# A minibinder against a helical site on a *Funneliformis geosporum* protein

The target is 16522_t:CDS:1, a protein from *Funneliformis geosporum*; the sequence used here may be a single domain of it.

Target sequence: MKNRWMSELEMIKQNPGQSVSDYAQKFKMLMQRVDTTGGFGQHYIISKFIRGLSPHLMTMVVGHSPQTLDAAITKAKEIETGFTIAQPVQQQQ

The starting design is a 64-residue minibinder: SDPDLSTMTREQLLFVIRWSREQIAITSKAIRDYLDAGDDGVEEDEEFVKFLKRIIKLAKEALQ

Predicted complex (target, then binder):
């Protein structure tokens, strides 16, 4: 019985063309159904979210070491829009 | 289509390596557990381990 929700969690991922917002909403809804008693650690939840992201987003979000699911979602949204990459940068080296 | 890690700081790259190694260990154990239980649906986990090994290689190169 419990493994039905785990199977759904293992299958959830950002589909091609799916926005981070849409993916994150589905992930949060699934987590509300699975983590009703606080059975999952926060690091596990964050890692499952990050693993489901597209490969470009996954690596960049990990590098920013988000400590909460909301921080991971926020960072993924920022990277998706190119906010971090589009910032002008003066290199001193 | 490898991710571009060139904008990451040394601390970020080290964290990517540590996180990736931890995920490899966790995922490899999950693969063994599935196979021991007779579940052969491990292809996605195997691809994830392969991707993480590539990320570690790229991160180490970026640290040079």
């Amino acid at each position: 019985m419990k493994n039905r929700w785990m199977s759904e969690l293992e299958m959830i991922k950002q589909n091609p063309g799916q926005s981070v917002s849409d993916y994150a909403q589905k992930f949060k809804m699934l987590m509300q159904r699975v983590d009703t008693t606080g059975g999952f650690g926060q690091h596990y939840i964050i890692s499952k979210f990050i693993r489901g992201l597209s490969p470009h987003l996954m690596t960049m979000v990990v590098g920013h070491s988000p400590q909460t699911l909301d921080a991971a979602i926020t960072k993924a949204k920022e990277i998706e829009t190119g906010f971090t990459i589009a910032q002008p940068v003066q290199q001193q080296q | 289509s490898d991710p571009d890690l060139s904008t990451m700081t040394r601390e970020q790259l080290l964290f990517v390596i540590r996180w990736s190694r931890e995920q490899i260990a966790i995922t490899s154990k999950a693969i063994r557990d599935y196979l021991d239980a007779g579940d052969d649906g491990v292809e996605e986990d195997e691809e994830f381990v392969k991707f993480l090994k590539r990320i570690i290689k790229l991160a180490k190169e970026a640290l040079q």

The site is mostly helical. Target residues I50, P55, M58, T59, M60 and V62 offer nonpolar surface, while S47, S65 and the charged E10 and R51 offer polar partners. The binder meets them with an N-terminal loop and two helices.

All structures and binding outcomes described here are computed predictions, not measurements. Each mutant is made from, and compared with, the best design so far, called the incumbent. Substitutions always refer to the binder.

## 1. T7G, F15K and Y34F

All told, the T7G/F15K/Y34F mutant is predicted to bind more strongly, and it becomes the incumbent. Loop position 7 gives up a marginal contact with target M60. In helix 1, lysine lies against target S65 as phenylalanine did, while F34, lacking the hydroxyl, loses a hydrogen bond to target E10. Lysine may suit the polar serine better, but the contacts do not clearly explain the gain.

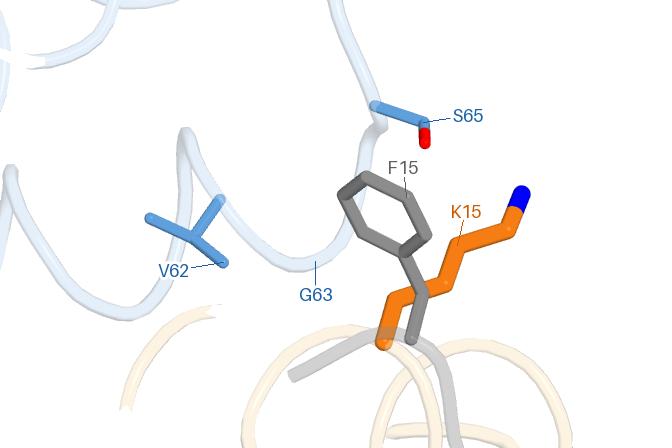
F15K beside target V62, G63 and S65, with the old side chain gray, the new one orange and target residues blue. Each close-up shows one of several predicted models, with close polar atoms joined by dashes; only those that persist from model to model count as bonds in the text.

## 2. P3A and F48Y

With P3A and F48Y, predicted affinity worsens sharply, and the mutant cannot be placed reliably on the target. In the incumbent, P3 rests on target T59, and F48 of helix 2 lies against target R51 and M58. Alanine may loosen the loop, and the added hydroxyl may be hard to accommodate.

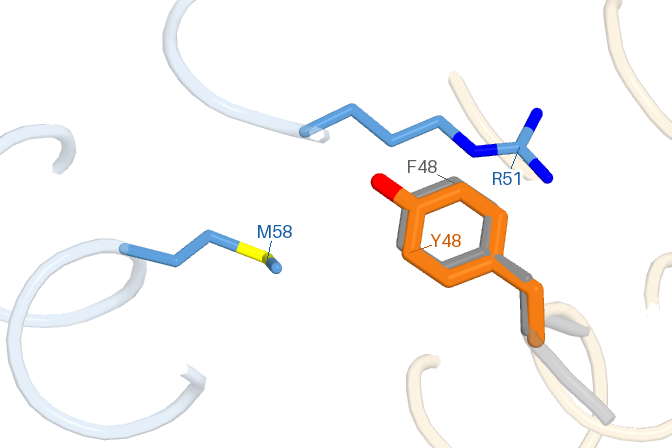
F48Y, laid onto the incumbent's pose, beside target R51 and M58.

## 3. K15N, W19L and E22A

For K15N, W19L and E22A, the predicted outcome is a large loss of affinity, with no dependable binding geometry. Along the incumbent's first helix, K15 meets target S65, E22 hydrogen-bonds to target H43, and W19 hydrogen-bonds to target S47 while covering I50, M58 and V62. Leucine has neither the breadth nor the donor of an indole, a plausible cost, though the other changes may contribute.

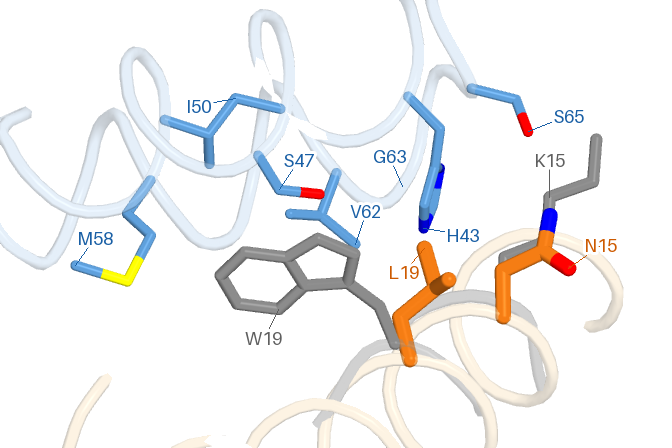
W19L and K15N on the incumbent's pose, with target residues including S47, I50, M58, V62 and S65.

## 4. Q12T and F48L

The Q12T/F48L mutant is expected to bind far more weakly, and its placement is uncertain. Threonine may be too short to reach target G63 as Q12 does from helix 1. Leucine remains hydrophobic but lacks the flat face that F48 offers target R51 and M58.

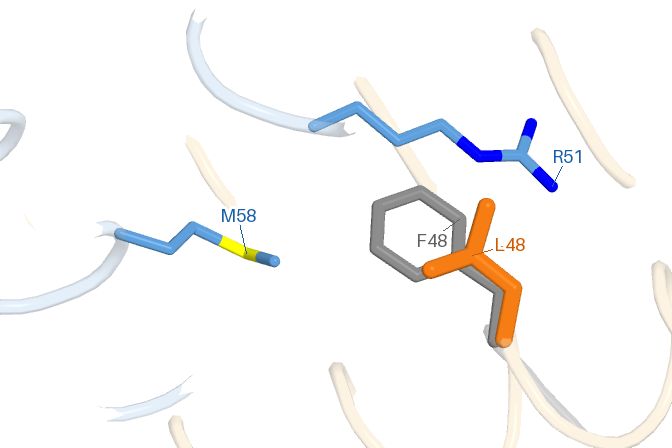
F48L superimposed on the incumbent's pose, near target R51 and M58.

## 5. W19Y, E22Q and D45E

After W19Y, E22Q and D45E, computed affinity falls steeply, and no convincing complex forms. Each change looks conservative, yet each alters a polar interaction: W19 with target S47, E22 with target H43, and the salt bridge from D45 to target R51. Similar chemistry may be insufficient when reach or charge differs.

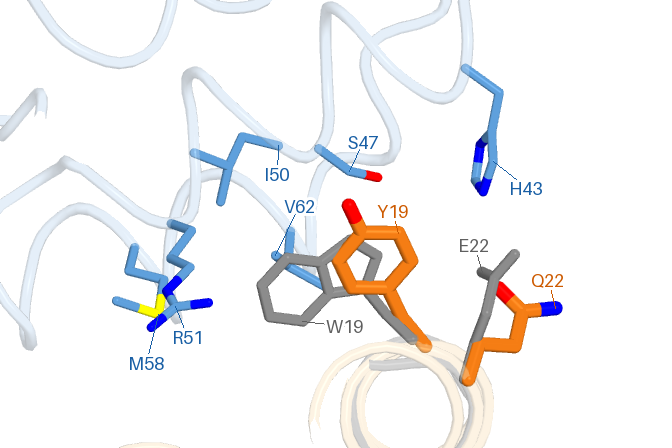
W19Y and E22Q on the incumbent's pose, with target residues including H43, S47, I50 and V62.

## 6. L5M, Q12E and V16T

The prediction for L5M, Q12E and V16T is a large loss of affinity, without a trustworthy pose. The incumbent's L5 only grazes target T59, whereas Q12 and V16 sit against target G63 and V62, respectively. Placing a charge and a hydroxyl at these closer contacts may carry a desolvation cost.

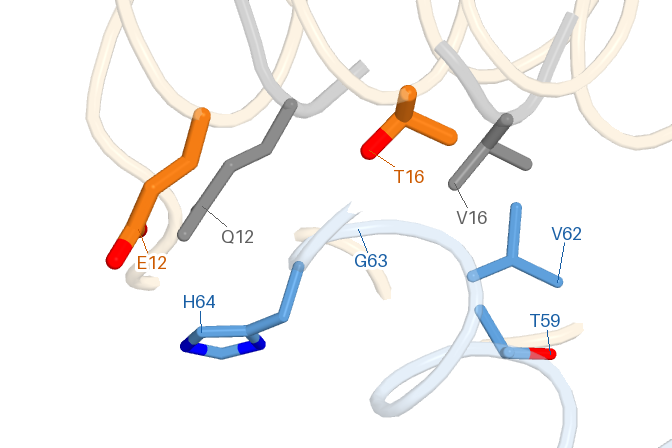
V16T and Q12E beside target T59, V62, G63 and H64.

## 7. Q12L and V16K

Overall, the Q12L/V16K mutant is modelled as binding much more weakly, with no settled orientation. Leucine removes the amide beside target G63, and lysine puts a long, charged chain where valine met target V62. That nonpolar partner probably offers little compensation for burying a charge.

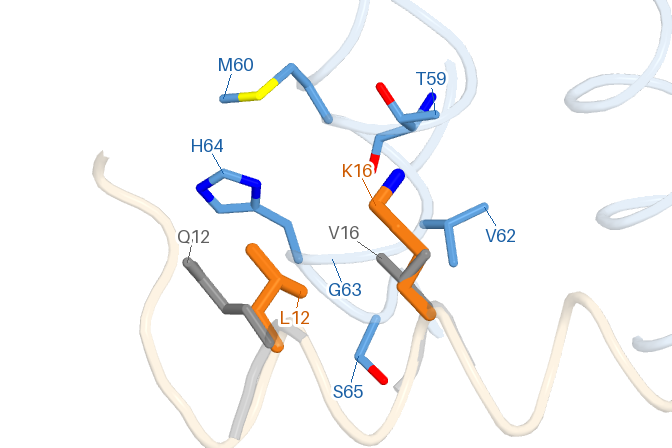
V16K and Q12L on the incumbent's pose, with target residues including V62, G63 and H64.

## 8. E22S and T27E

With E22S and T27E, predicted affinity drops greatly, and the binding mode is unresolved. Serine may fall short of target H43, the hydrogen-bond partner of E22. T27 only brushes target R51, and although glutamate could in principle pair with that arginine, no benefit emerges in this combination.

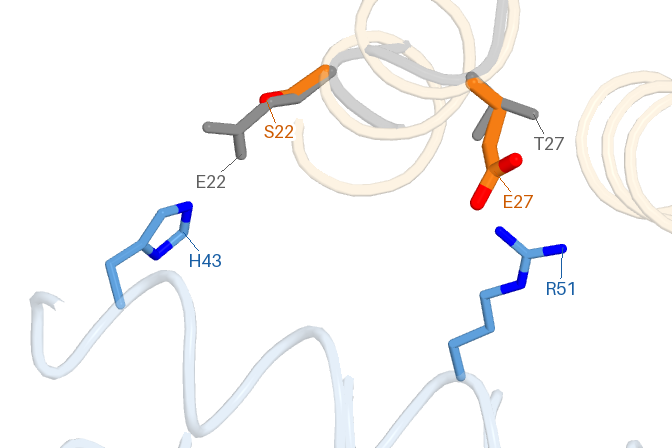
T27E and E22S, laid onto the incumbent's pose, near target H43 and R51.

## 9. T27W and F48M

For T27W and F48M, the computed outcome is a large loss of affinity, with no reliable complex. Both positions border target R51, T27 lightly and F48 closely. Tryptophan may crowd the arginine, while flexible methionine may be a poor replacement for the rigid ring against target M58.

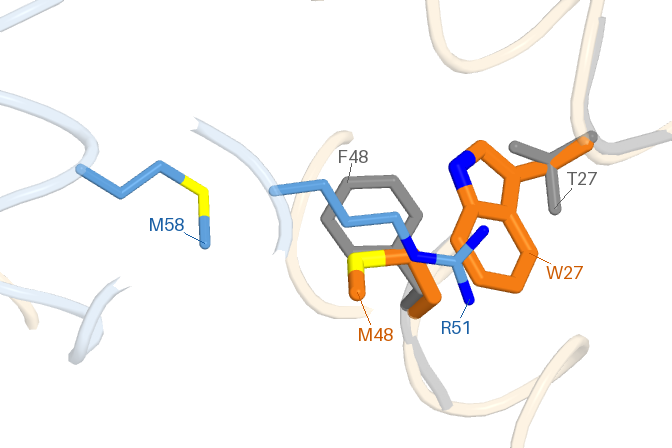
F48M and T27W on the incumbent's pose, beside target R51 and M58.

## 10. E44P and D45N

All told, the E44P/D45N mutant is predicted to bind more strongly, and both substitutions carry forward. Position 44 remains in marginal contact with target R51, and position 45 exchanges its salt bridge to that residue for a hydrogen bond. Elsewhere, binder P3 gains contact with target P55. Proline may steady this end of helix 2, and the arginine apparently does not require a charged partner.

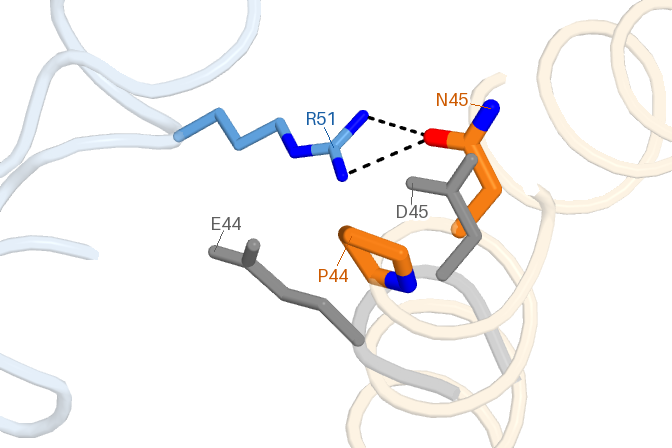
D45N and E44P beside target R51.

## 11. D4Q, V16I and N45E

After D4Q, V16I and N45E, modelled affinity is far worse, and the pose is uncertain. The incumbent's D4 only skims target H56, but V16 fits against target V62 and N45 hydrogen-bonds to target R51. All three replacements are larger, so they may disturb the spacing of the interface.

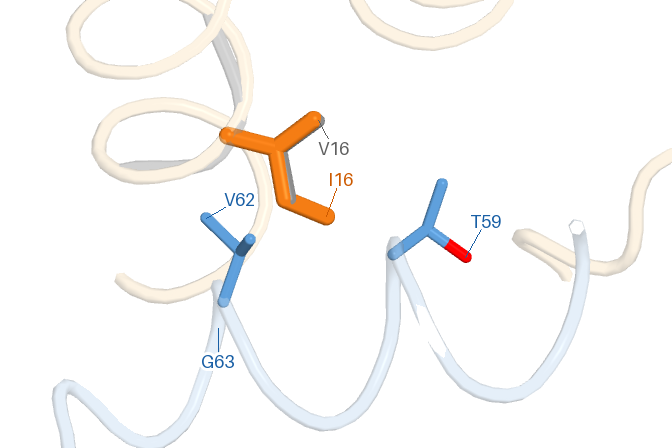
V16I on the incumbent's pose, near target T59, V62 and G63.

## 12. W19H and A30R

The expected result of W19H and A30R is a large loss of affinity, with no credible placement. A30, in helix 1, has no lasting target contact, whereas W19 spans target I50, M58 and V62. The smaller, more polar histidine probably covers this patch poorly.

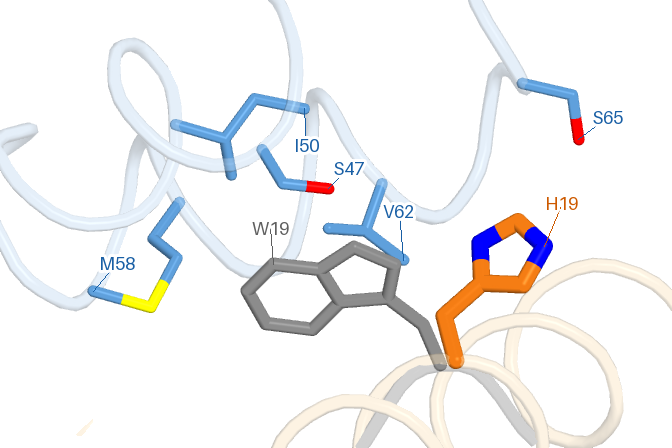
W19H on the incumbent's pose, among target S47, I50, M58, V62 and S65.

## 13. L5S, M8Y and K15L

The L5S/M8Y/K15L mutant is predicted to bind far more weakly, and no well-defined complex emerges. In the incumbent's loop, L5 and M8 rest on target T59 and M60; serine offers less nonpolar surface, and tyrosine adds rigid bulk. Leucine also cannot reproduce a side-chain hydrogen bond from K15 to target S65. Any of these may matter.

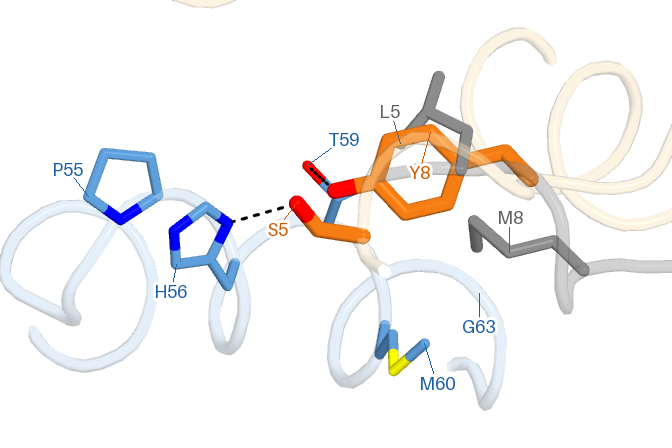
M8Y and L5S beside target P55, H56, T59, M60 and G63.

## 14. A30R and F51L

With A30R and F51L, predicted affinity improves, and this mutant becomes the incumbent. R30 forms a salt bridge with target E10, which alanine did not reach, and binder F34 and N45 also gain contacts with that glutamate. In helix 2, L51 keeps the contact with target P55 but gives up M58.

The network around target E10 is a plausible source of the gain, although the two substitutions are not separated. The tolerance of R30 here also points to W19H as the likelier liability in mutant 12.

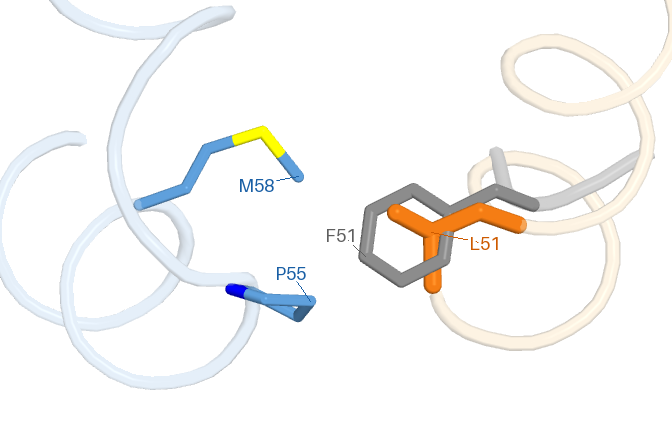
F51L beside target P55 and M58.

## 15. P3V and W19Y

For P3V and W19Y, the predicted outcome is a large loss of affinity. Valine only grazes target P55 and T59, where proline sat closely. Tyrosine retains target V62 but loses I50, M58 and the hydrogen bond to S47. New contacts from binder D4, P44 and L51 to target H56, R51 and M58, respectively, apparently fail to compensate.

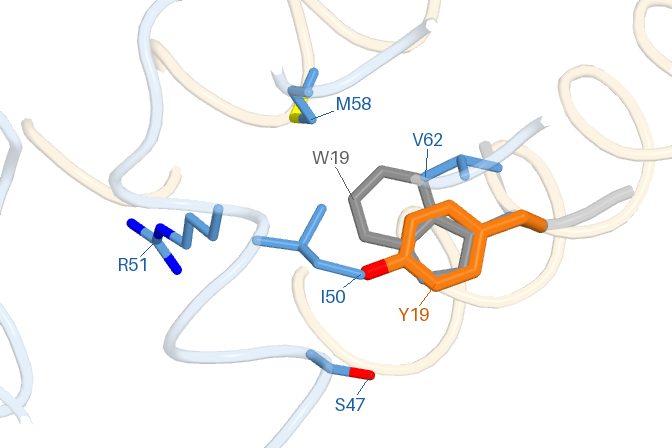
W19Y among target S47, I50, R51, M58 and V62.

## 16. F48Y and I55V

On balance, the F48Y/I55V mutant is computed to bind more weakly. Y48 stays against target R51 but loses M58, and binder W19 no longer packs against target S47. V55 still meets target T59, as isoleucine did. The hydroxyl may displace the ring, though the shorter valine could share the cost.

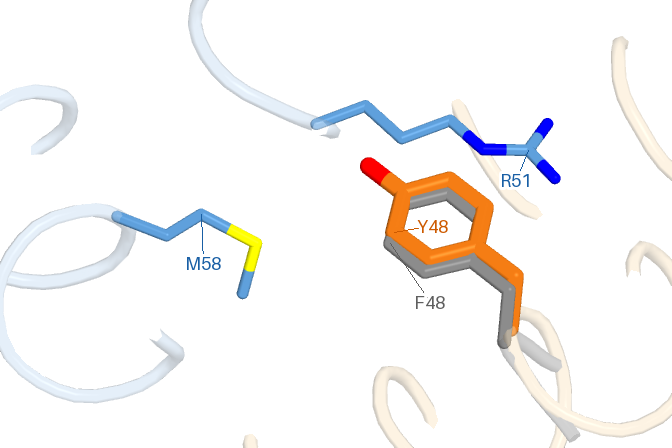
F48Y beside target R51 and M58.

## 17. R30V and N45D

After R30V and N45D, predicted affinity worsens. Aspartate restores the salt bridge to target R51, but target E10 loses its salt bridge with R30, its hydrogen bond with N45 and its packing with F34. Those interactions together appear to be worth more than the recovered ion pair.

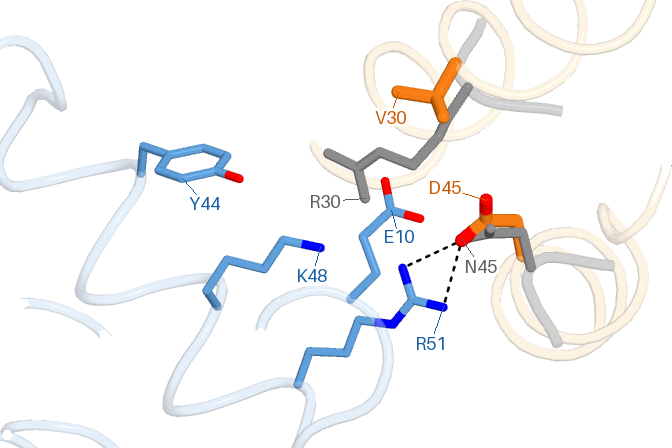
N45D and R30V near target E10, Y44, K48 and R51.

## 18. Q12E and D39P

The modelled outcome of Q12E and D39P is a large loss of affinity. E12 remains against target G63 but loses glutamine's hydrogen bond to target H64. Loop position 39 makes no persistent target contact in either form, yet binder F34 loses its packing with target E10, and N45 its hydrogen bond to target R51. Proline may reshape the loop between the helices, adding to any cost of the new charge.

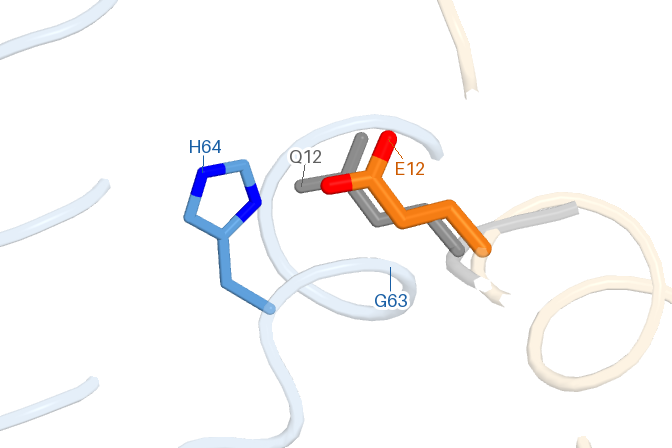
Q12E beside target G63 and H64.

## 19. N45E and F48A

All told, the N45E/F48A mutant is predicted to bind far more weakly, with no dependable pose. The incumbent's N45 hydrogen-bonds to both E10 and R51 of the target, and glutamate may repel the former. Alanine removes the ring that covers target R51 and M58.

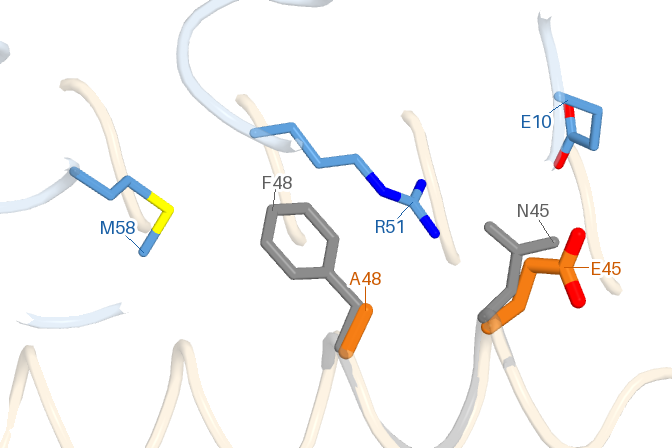
N45E and F48A on the incumbent's pose, beside target E10, R51 and M58.

## The final design

The best design is mutant 14, which carries T7G, F15K, A30R, Y34F, E44P, D45N and F51L. It is predicted to bind far better than the starting design, and its interface is modelled with confidence.

Final sequence: SDPDLSGMTREQLLKVIRWSREQIAITSKRIRDFLDAGDDGVEPNEEFVKLLKRIIKLAKEALQ

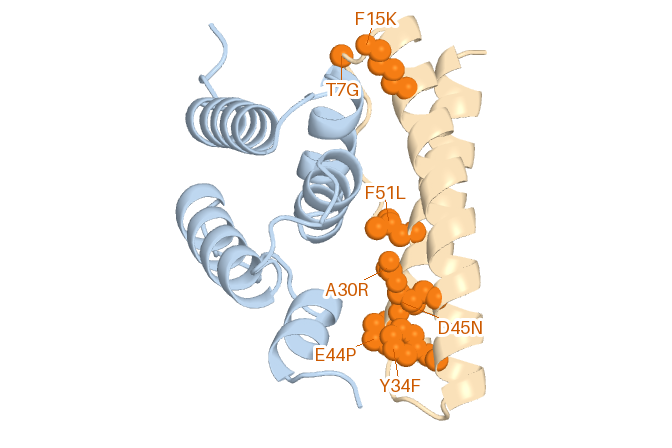
The whole final complex, with the target pale blue, the binder pale orange and side chains that differ from the start as orange spheres.

## What this target wants from a binder

The predictions favor two aromatic anchors: tryptophan at binder position 19, covering target I50, M58 and V62 and hydrogen-bonding to S47, and phenylalanine at 48, against target R51 and M58. Around them, compact V16 meets target V62, while the nonpolar P3, L5, M8, L51 and I55 cover target P55, T59 and M60.

At the polar margins, they favor Q12 and K15 as hydrogen-bond partners for target H64 and S65. Target E10 is served by a positive charge at binder position 30, a ring at 34 and, following P44, a neutral amide at 45 that also reaches target R51.

The predictions argue against replacing either anchor, even with another aromatic residue, against altering P3, Q12 or V16, and against glutamate at 45. Because every mutant combines substitutions, these preferences are inferences, firmest where different replacements at one position repeatedly accompany a predicted loss.